Researcher: The target is an endonuclease: MTLTQCSLDVGIQDDYKKFWFTVPGKIVGKGRPRFTTFKVFDKVKNKYVTRVKVYTPQTTVDYEQKIAMCYRKTTSYQSDKALRVKIFAYREIPKSTTKKLRAWLLDKTFLCTVKPDIDNIIKVVLDALNDVAYYDDIQVCELVIIREFAENECLKICLEEIGERKPK

The starting minibinder is: NDYEEELEEYRESMEQFLQQLQRKLESEGASEEDRKEFEEFKEDQKREFEKTKKQLKKEYEKENQ

Here is the predicted structure of the unmutated complex.
């Protein structure tokens, strides 16, 4: 028997996984790299010289850890497949918002065009899930991000396997 | 500097959003009550901007320790 009956009868999508998870709280986009200087002794020059260290802001690091933790509460699965990622970024409507303004934000009369920028939200999500939900973010072939106003601030994230990347 | 540039991006984002809302409000024939409520909302947004400014300044001061 060269092929199993199950592999012939089962649609290819039955093997593909799909996970939704929510990251509650204020959305933090990927922060700009920070720079600091320090002195090291240069034996060739026989003196101290200044070097630059580049690092990620702690607010970004903390948020990336939060995203990873929320994913791990849902599953320990790490995909080796081609992926589609959907990100719904819900920005909280200020509680001081007038009745008319609130209605306009909720019915999308005004679309959400406020910080953080969607490219920075994409970066923080993809970096957070690298070597957590997948091995390399190159696996992400399709990405959808929608930023909206909502009553409660959160990210809702979907990871969906959509194709093979490596031979079996 | 990077702090001032990043802060200005937040300010511009807030101001553009408020301007769009004000234009929509006026185009629909805003009442005096609507305008008063919008001015109160603007002041609240300016207060939130000041909180953002303080947080951002704190992050940059850590960098320079």
């Amino acid at each position: 028997m060269t092929l199993t009956q199950c592999s012939l009868d089962v649609g290819i999508q039955d093997d593909y996984k799909k996970f939704w998870f929510t990251v509650p709280g204020k959305i933090v986009g990927k922060g700009r790299p920070r720079f600091t200087t320090f002195k090291v002794f240069d034996k060739v020059k026989n003196k101290y010289v200044t070097r630059v260290k580049v690092y990620t802001p702690q607010t970004t690091v903390d948020y990336e850890q939060k995203i990873a933790m929320c994913y791990r509460k849902t599953t320990s699965y790490q995909s080796d497949k081609a992926l589609r990622v959907k990100i719904f970024a819900y920005r909280e409507i200020p509680k001081s918002t007038t009745k008319k303004l609130r209605a306009w934000l909720l019915d999308k009369t005004f679309l959400c065009t406020v910080k953080p920028d969607i490219d920075n939200i994409i970066k923080v999500v993809l970096d957070a899930l690298n070597d957590v939900a997948y091995y390399d973010d190159i696996q992400v072939c399709e990405l959808v991000i929608i930023r909206e106003f909502a009553e409660n601030e959160c990210l809702k994230i979907c990871l969906e396997e959509i194709g093979e990347r490596k031979p079996k | 500097n990077d702090y001032e540039e990043e802060l200005e991006e937040y300010r511009e984002s807030m101001e553009q959003f408020l301007q769009q809302l004000q234009r929509k409000l006026e185009s629909e024939g805003a009442s005096e009550e609507d305008r008063k409520e919008f001015e109160e909302f603007k002041e609240d947004q300016k207060r939130e901007f000041e909180k953002t400014k303080k947080q951002l300044k704190k992050e940059y001061e850590k960098e320079n320790q």

Modeller: All structures and binding effects here come from prediction, not laboratory measurement.

Researcher: Round one is p.Phe38Leu + p.Gln45Pro, in the binder's second helix. The start has no reliable pose to give contacts. Does the variant hold on as well?

Modeller: No, it is predicted to hold less well, still without a clear pose. Proline may disrupt the helix, but the mutations aren't separated.

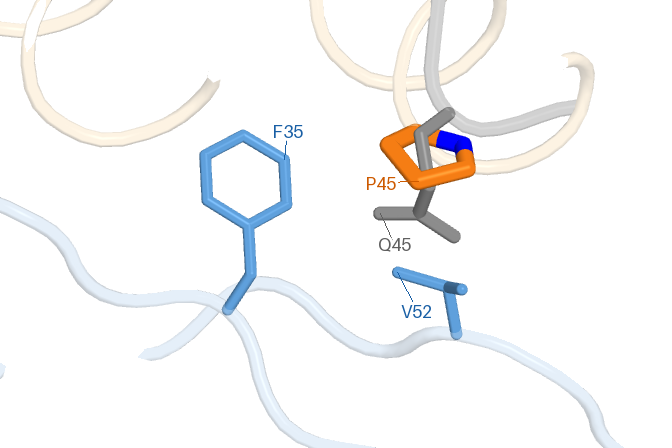
Binder p.Gln45Pro near target Phe35 and Val52, old binder overlaid on the new pose, with the old side chain gray, the new orange and target residues blue. These views use one predicted model apiece and draw its polar contacts as dashes; the text follows the consensus of the predictions, so the two can differ.

Researcher: Is the effect of p.Glu5Gln + p.Gln55Thr + p.Glu63Pro on affinity positive, negative or null?

Modeller: Roughly null, as predicted. The placement stays uncertain, so contacts explain nothing. The start remains the incumbent.

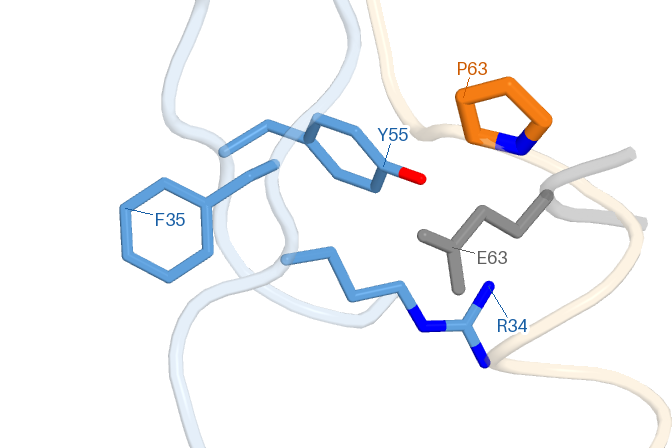
Binder p.Glu63Pro near target Arg34, Phe35 and Tyr55.

Researcher: Does p.Phe38Tyr do anything to binding?

Modeller: Yes, it strengthens predicted binding and is kept. The binder now has a defined pose, with its Tyr38 grazing target Leu101. That faint contact doesn't explain why an added hydroxyl helps.

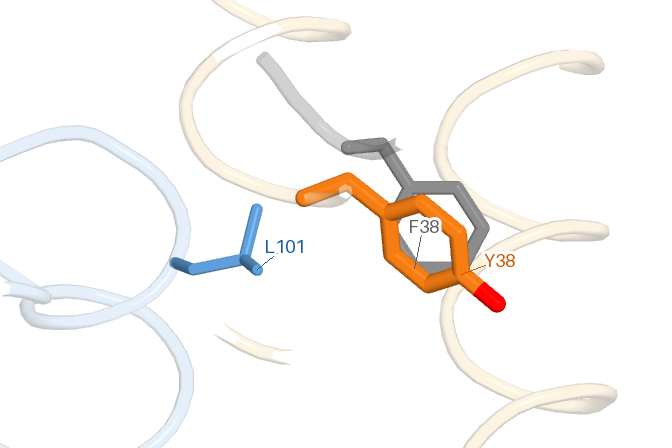
Binder p.Phe38Tyr near target Leu101.

Researcher: Binder Asp34 forms a salt bridge with target Lys100, while Glu59 pairs with target Arg34 and hydrogen-bonds to Thr59. Does p.Asp34Gln + p.Glu59Asp reduce the hold?

Modeller: Yes, the predicted hold falls sharply, and the pose becomes unreliable. Removing one charge and shortening the other's reach may weaken both bridges.

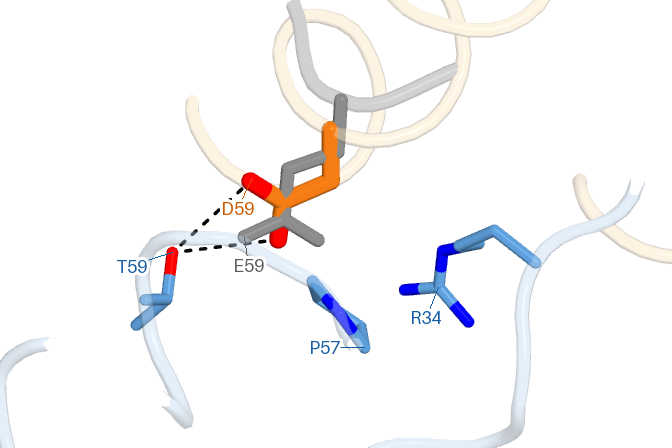
Binder p.Glu59Asp near target Arg34, Pro57 and Thr59.

Researcher: Next is p.Glu9Asp + p.Glu33Asp + p.Glu48Lys + p.Tyr60Asn. Binder Glu9 pairs with target Arg32 and Lys115, Glu33 with target Lys99, and Glu48 with target Lys26; Tyr60 hydrogen-bonds to target Arg34. What is the expected outcome?

Modeller: Probably much diminished binding, with no dependable pose. Disturbing several partners of the target's basic residues may be too much at once.

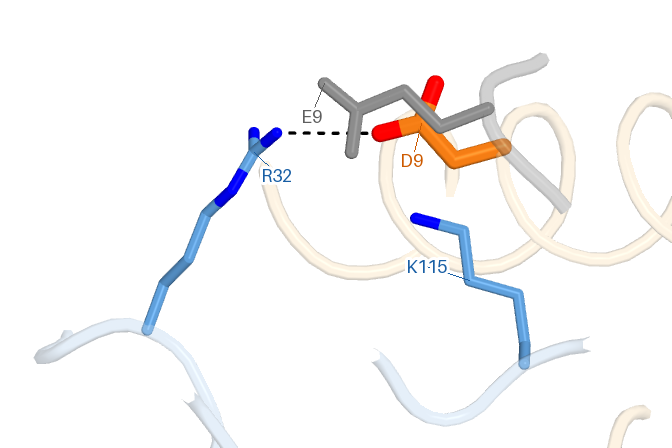
Binder p.Glu9Asp near target Arg32 and Lys115.

Researcher: With p.Glu6Ile + p.Glu9Lys + p.Glu28Met + p.Glu33Asp, two of those acids change again. So do binder Glu6, which pairs with target Arg34, and Glu28, which lies against target Trp104. Does this variant hold on as well?

Modeller: No, its modelled hold is far weaker and its placement uncertain. The first helix loses three acids, and its new lysine may repel target Arg32 and Lys115.

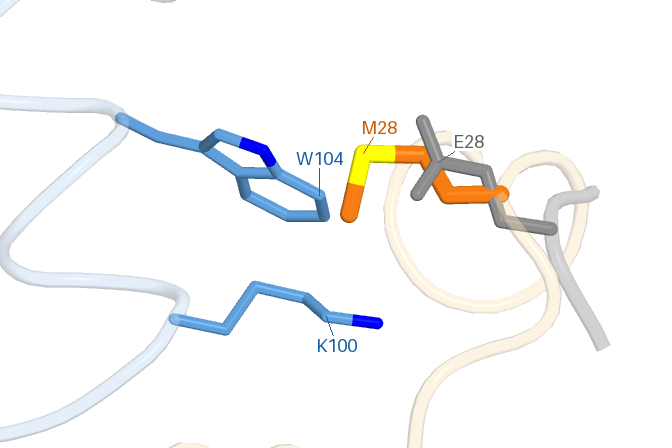
Binder p.Glu28Met, overlaid on the earlier pose, near target Lys100 and Trp104.

Researcher: Binder Glu37 hydrogen-bonds to the target backbone from Thr98 to Leu101. Is the effect of p.Glu37Ser positive, negative or null?

Modeller: Negative, by prediction. Serine bonds only to target Thr98, and binder Glu33 loses its bridge to target Lys99. Glutamate probably caps the start of a target helix, which the shorter serine does poorly.

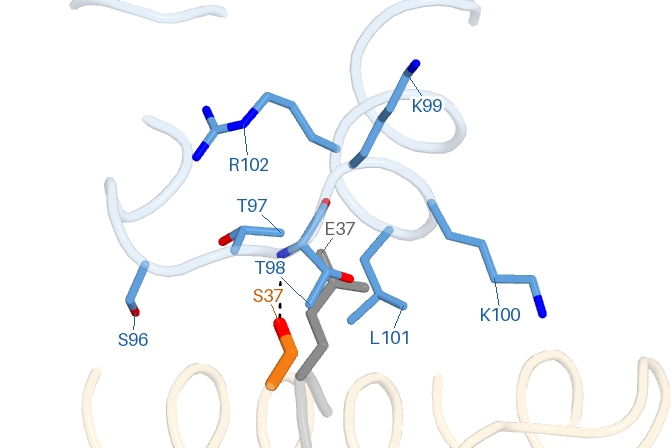
Binder p.Glu37Ser near target Ser96 through Arg102.

Researcher: In the first helix, Glu5 grazes target Arg32, Ser13 meets target Lys115, and Leu21 rests on target Leu101 and Phe110. Does p.Glu5Gln + p.Ser13Leu + p.Leu21Gln affect binding at all?

Modeller: Yes, it greatly weakens predicted binding, leaving no trustworthy pose. Leucine may crowd the lysine, or polar glutamine may suit the hydrophobic patch badly.

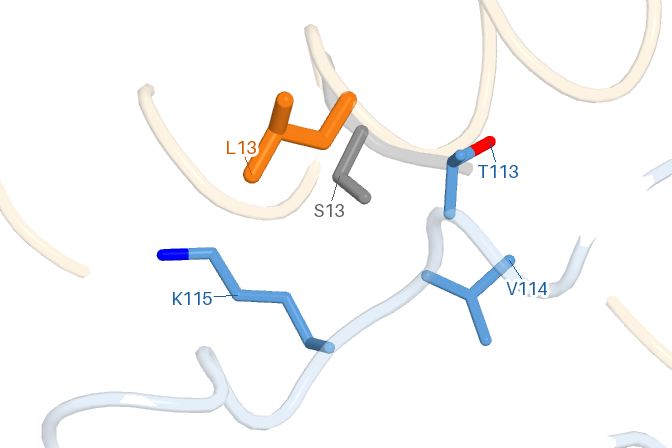
Binder p.Ser13Leu, overlaid on the earlier pose, near target Thr113, Val114 and Lys115.

Researcher: Binder Tyr10 also leans on target Lys115. Does p.Glu9Val + p.Tyr10Arg + p.Glu59Phe, replacing it and two salt-bridging acids, reduce the hold?

Modeller: Yes, the computed hold is much reduced and the pose unresolved. Losing acids while adding arginine probably clashes with this positive surface.

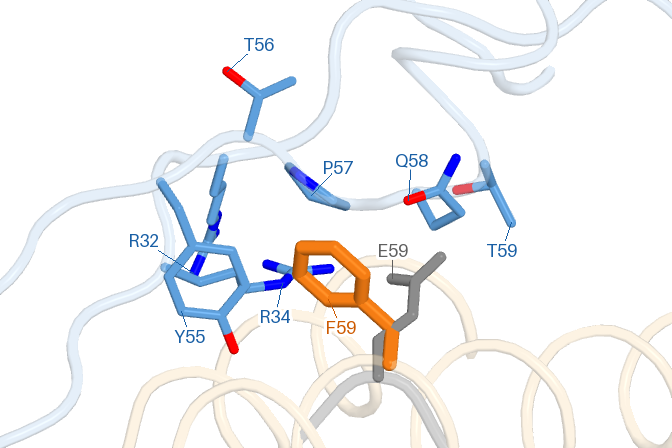
Binder p.Glu59Phe, overlaid on the earlier pose, near target Arg34, Pro57 and Thr59.

Researcher: What is expected of p.Glu5Gln alone, given that glutamate's marginal contact with target Arg32?

Modeller: Probably unchanged binding, so it isn't kept. Glutamine makes no lasting contact, suggesting a peripheral position.

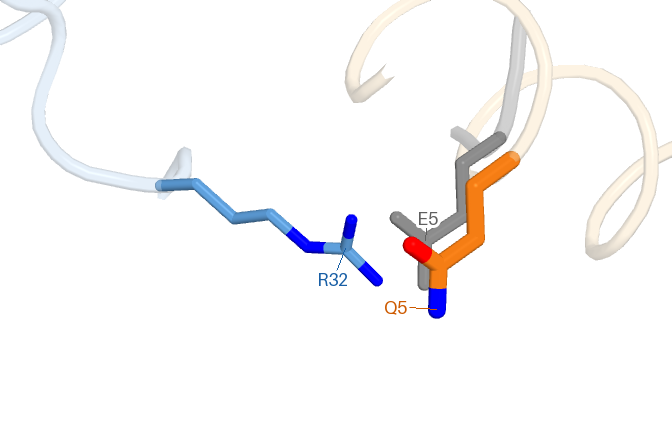
Binder p.Glu5Gln near target Arg32.

Researcher: Binder Lys24 lies against target Trp104, Thr109 and Phe110. Does the p.Lys24Leu variant hold on as well?

Modeller: No, it is predicted to hold less well. Leucine keeps both aromatic contacts but misses Thr109, and binder Phe17 loses target Leu105, though contacts appear elsewhere. Lysine's longer chain may span this patch better.

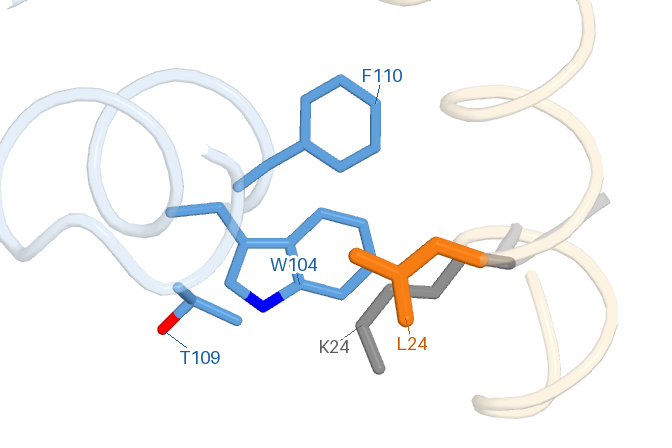
Binder p.Lys24Leu near target Trp104, Thr109 and Phe110.

Researcher: Now p.Glu6Asp + p.Glu33Met + p.Tyr38Phe + p.Glu63Arg. The first three old residues contact target Arg34, Lys99 and Leu101 respectively; binder Glu63 touches target Phe35 and bonds through its backbone to Thr36 and Tyr55. Positive, negative or null?

Modeller: Strongly negative for predicted affinity, with no settled pose. Undoing the helpful tyrosine is a plausible cause, though the altered acids may contribute.

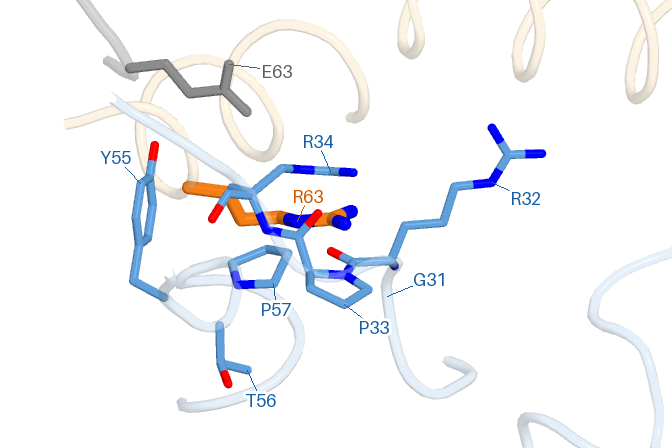
Binder p.Glu63Arg, overlaid on the earlier pose, near target Arg32, Arg34 and Tyr55.

Researcher: Binder Glu5 and Glu40 only brush target Arg32 and Ser96 respectively, while Glu48 pairs with target Lys26. Does p.Glu5Lys + p.Glu40Gln + p.Glu48Arg do anything?

Modeller: Yes, it strengthens predicted binding and becomes the incumbent. Binder Lys5 and Gln40 remain marginal. Arg48 bridges to target Glu153 and packs against Lys26 and Arg91 despite their like charge, and binder Gln45 gains a hydrogen bond to that arginine. These gains may outweigh the repulsion, but no mutation is isolated.

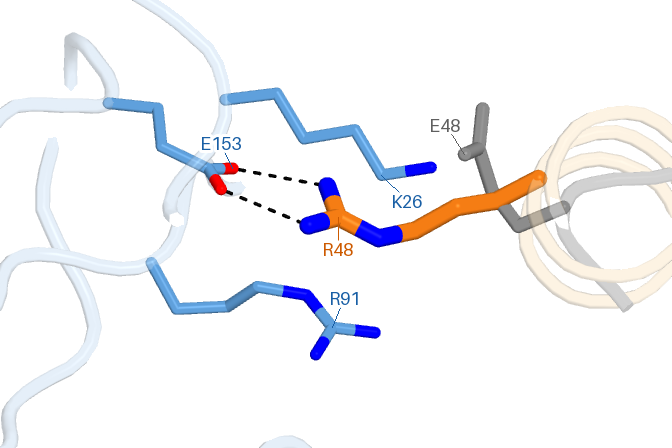
Binder p.Glu48Arg near target Lys26, Arg91 and Glu153.

Researcher: Binder Leu21 now touches target Leu101, Trp104 and Phe110, and Glu59 still engages target Arg34 and Thr59. Does p.Leu21Met + p.Glu59Asp reduce the hold?

Modeller: No, the modelled hold becomes firmer, and both are kept. Methionine retains target Leu101 and Phe110. Aspartate gives up the salt bridge, keeps the hydrogen bond to target Thr59 and meets Pro57. The contacts don't clearly explain the gain. Since p.Glu59Asp also appears in round four, that loss may reflect p.Asp34Gln or the different background.

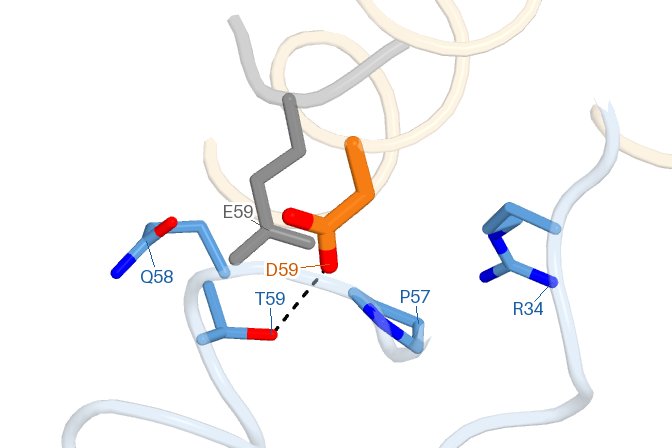
Binder p.Glu59Asp near target Arg34, Pro57, Gln58 and Thr59.

Researcher: Next is p.Glu37Gly + p.Phe41Tyr + p.Glu63Ala + p.Asn64Gln. Binder Glu37 makes those backbone bonds, and Phe41 sits on target Pro94, Thr97, Leu101 and Leu105. Binder Glu63 contacts target Arg34, Phe35 and Tyr55, while the asparagine has no steady partner. What is expected?

Modeller: Probably improved binding, so all four carry forward. Gly37 loses the backbone bonds, and Tyr41 keeps target Pro94 and Leu105. Ala63 rests on target Tyr55 and bonds through its backbone to Lys53, Gln64 skims target Thr36 and Thr37, and binder Tyr60 gains target Thr36 and Tyr55. Given serine's poor showing at binder position 37, this repacking may offset a cost from glycine.

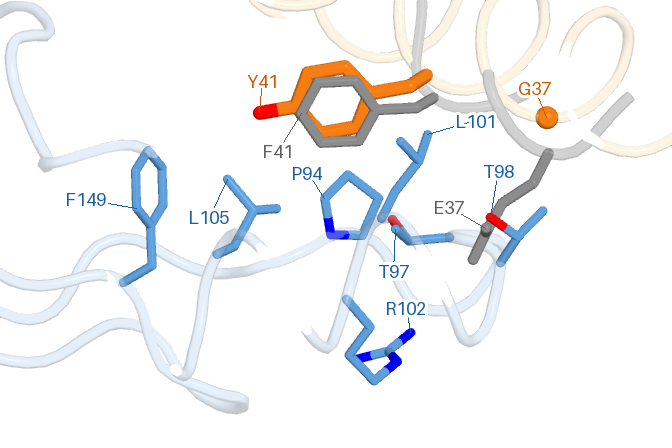
Binder p.Glu37Gly + p.Phe41Tyr near target Pro94, Thr98, Leu101 and Leu105.

Researcher: Binder Asp2 touches target Arg34 and hydrogen-bonds to the Phe35 backbone. Does the p.Asp2Asn variant hold on as well?

Modeller: Yes, about as well in the prediction, so the incumbent stays. Asparagine keeps target Arg34 and bonds to the Pro33 backbone instead, while binder Glu9 loses its bridge to target Lys115. One backbone bond may substitute for the other.

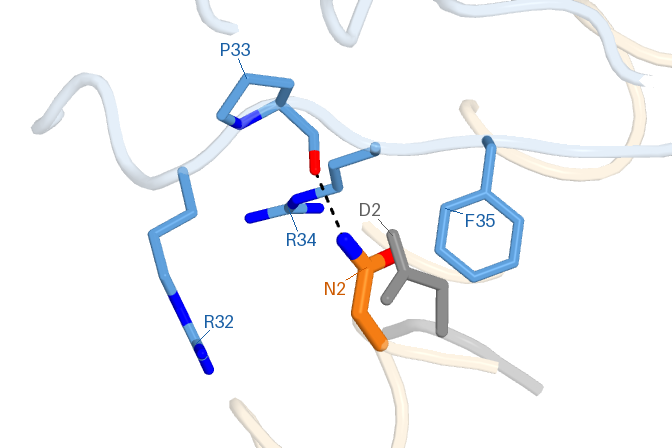
Binder p.Asp2Asn near target Arg32 through Phe35.

Researcher: Which design is best overall?

Modeller: The incumbent from round fifteen, with a confident interface and far better predicted binding than the start: NDYEKELEEYRESMEQFLQQMQRKLESEGASEEDRKGYEQYKEDQKRRFEKTKKQLKKDYEKAQQ

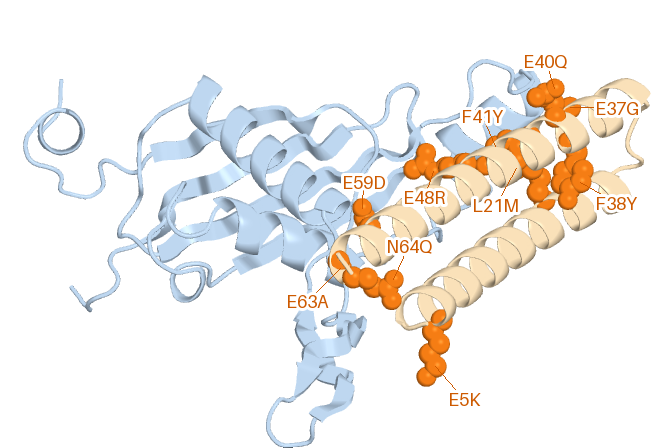
The final complex, target pale blue and binder pale orange, with side chains that differ from the start as orange spheres.

Researcher: What does this target want from a binder?

Modeller: The predictions favor a hydrophobic centre: binder Phe17, Met21, Leu25 and Tyr41, plus the long Lys24, covering target Pro94, Leu101, Trp104, Leu105 and Phe110. They also prefer tyrosine at binder position 38, despite its scant contact.

Around that centre, they favor acids facing basic residues: Glu6 for target Arg34, Glu9 for target Lys115, and Glu28 and Asp34 for target Lys100. Binder Arg48 is an exception, reaching target Glu153. Polar side chains add hydrogen bonds, from Asp44 to target Ser96, Gln45 to target Arg91, and Gln55 and Asp59 to target Thr59. Binder Tyr60 and the small Ala63 cover target Tyr55.

The predictions disfavor leucine at binder position 24 and serine at 37. From combined mutations only, they also caution against disturbing several salt bridges together, or placing bulk at 13, a polar residue at 21 or proline at 45.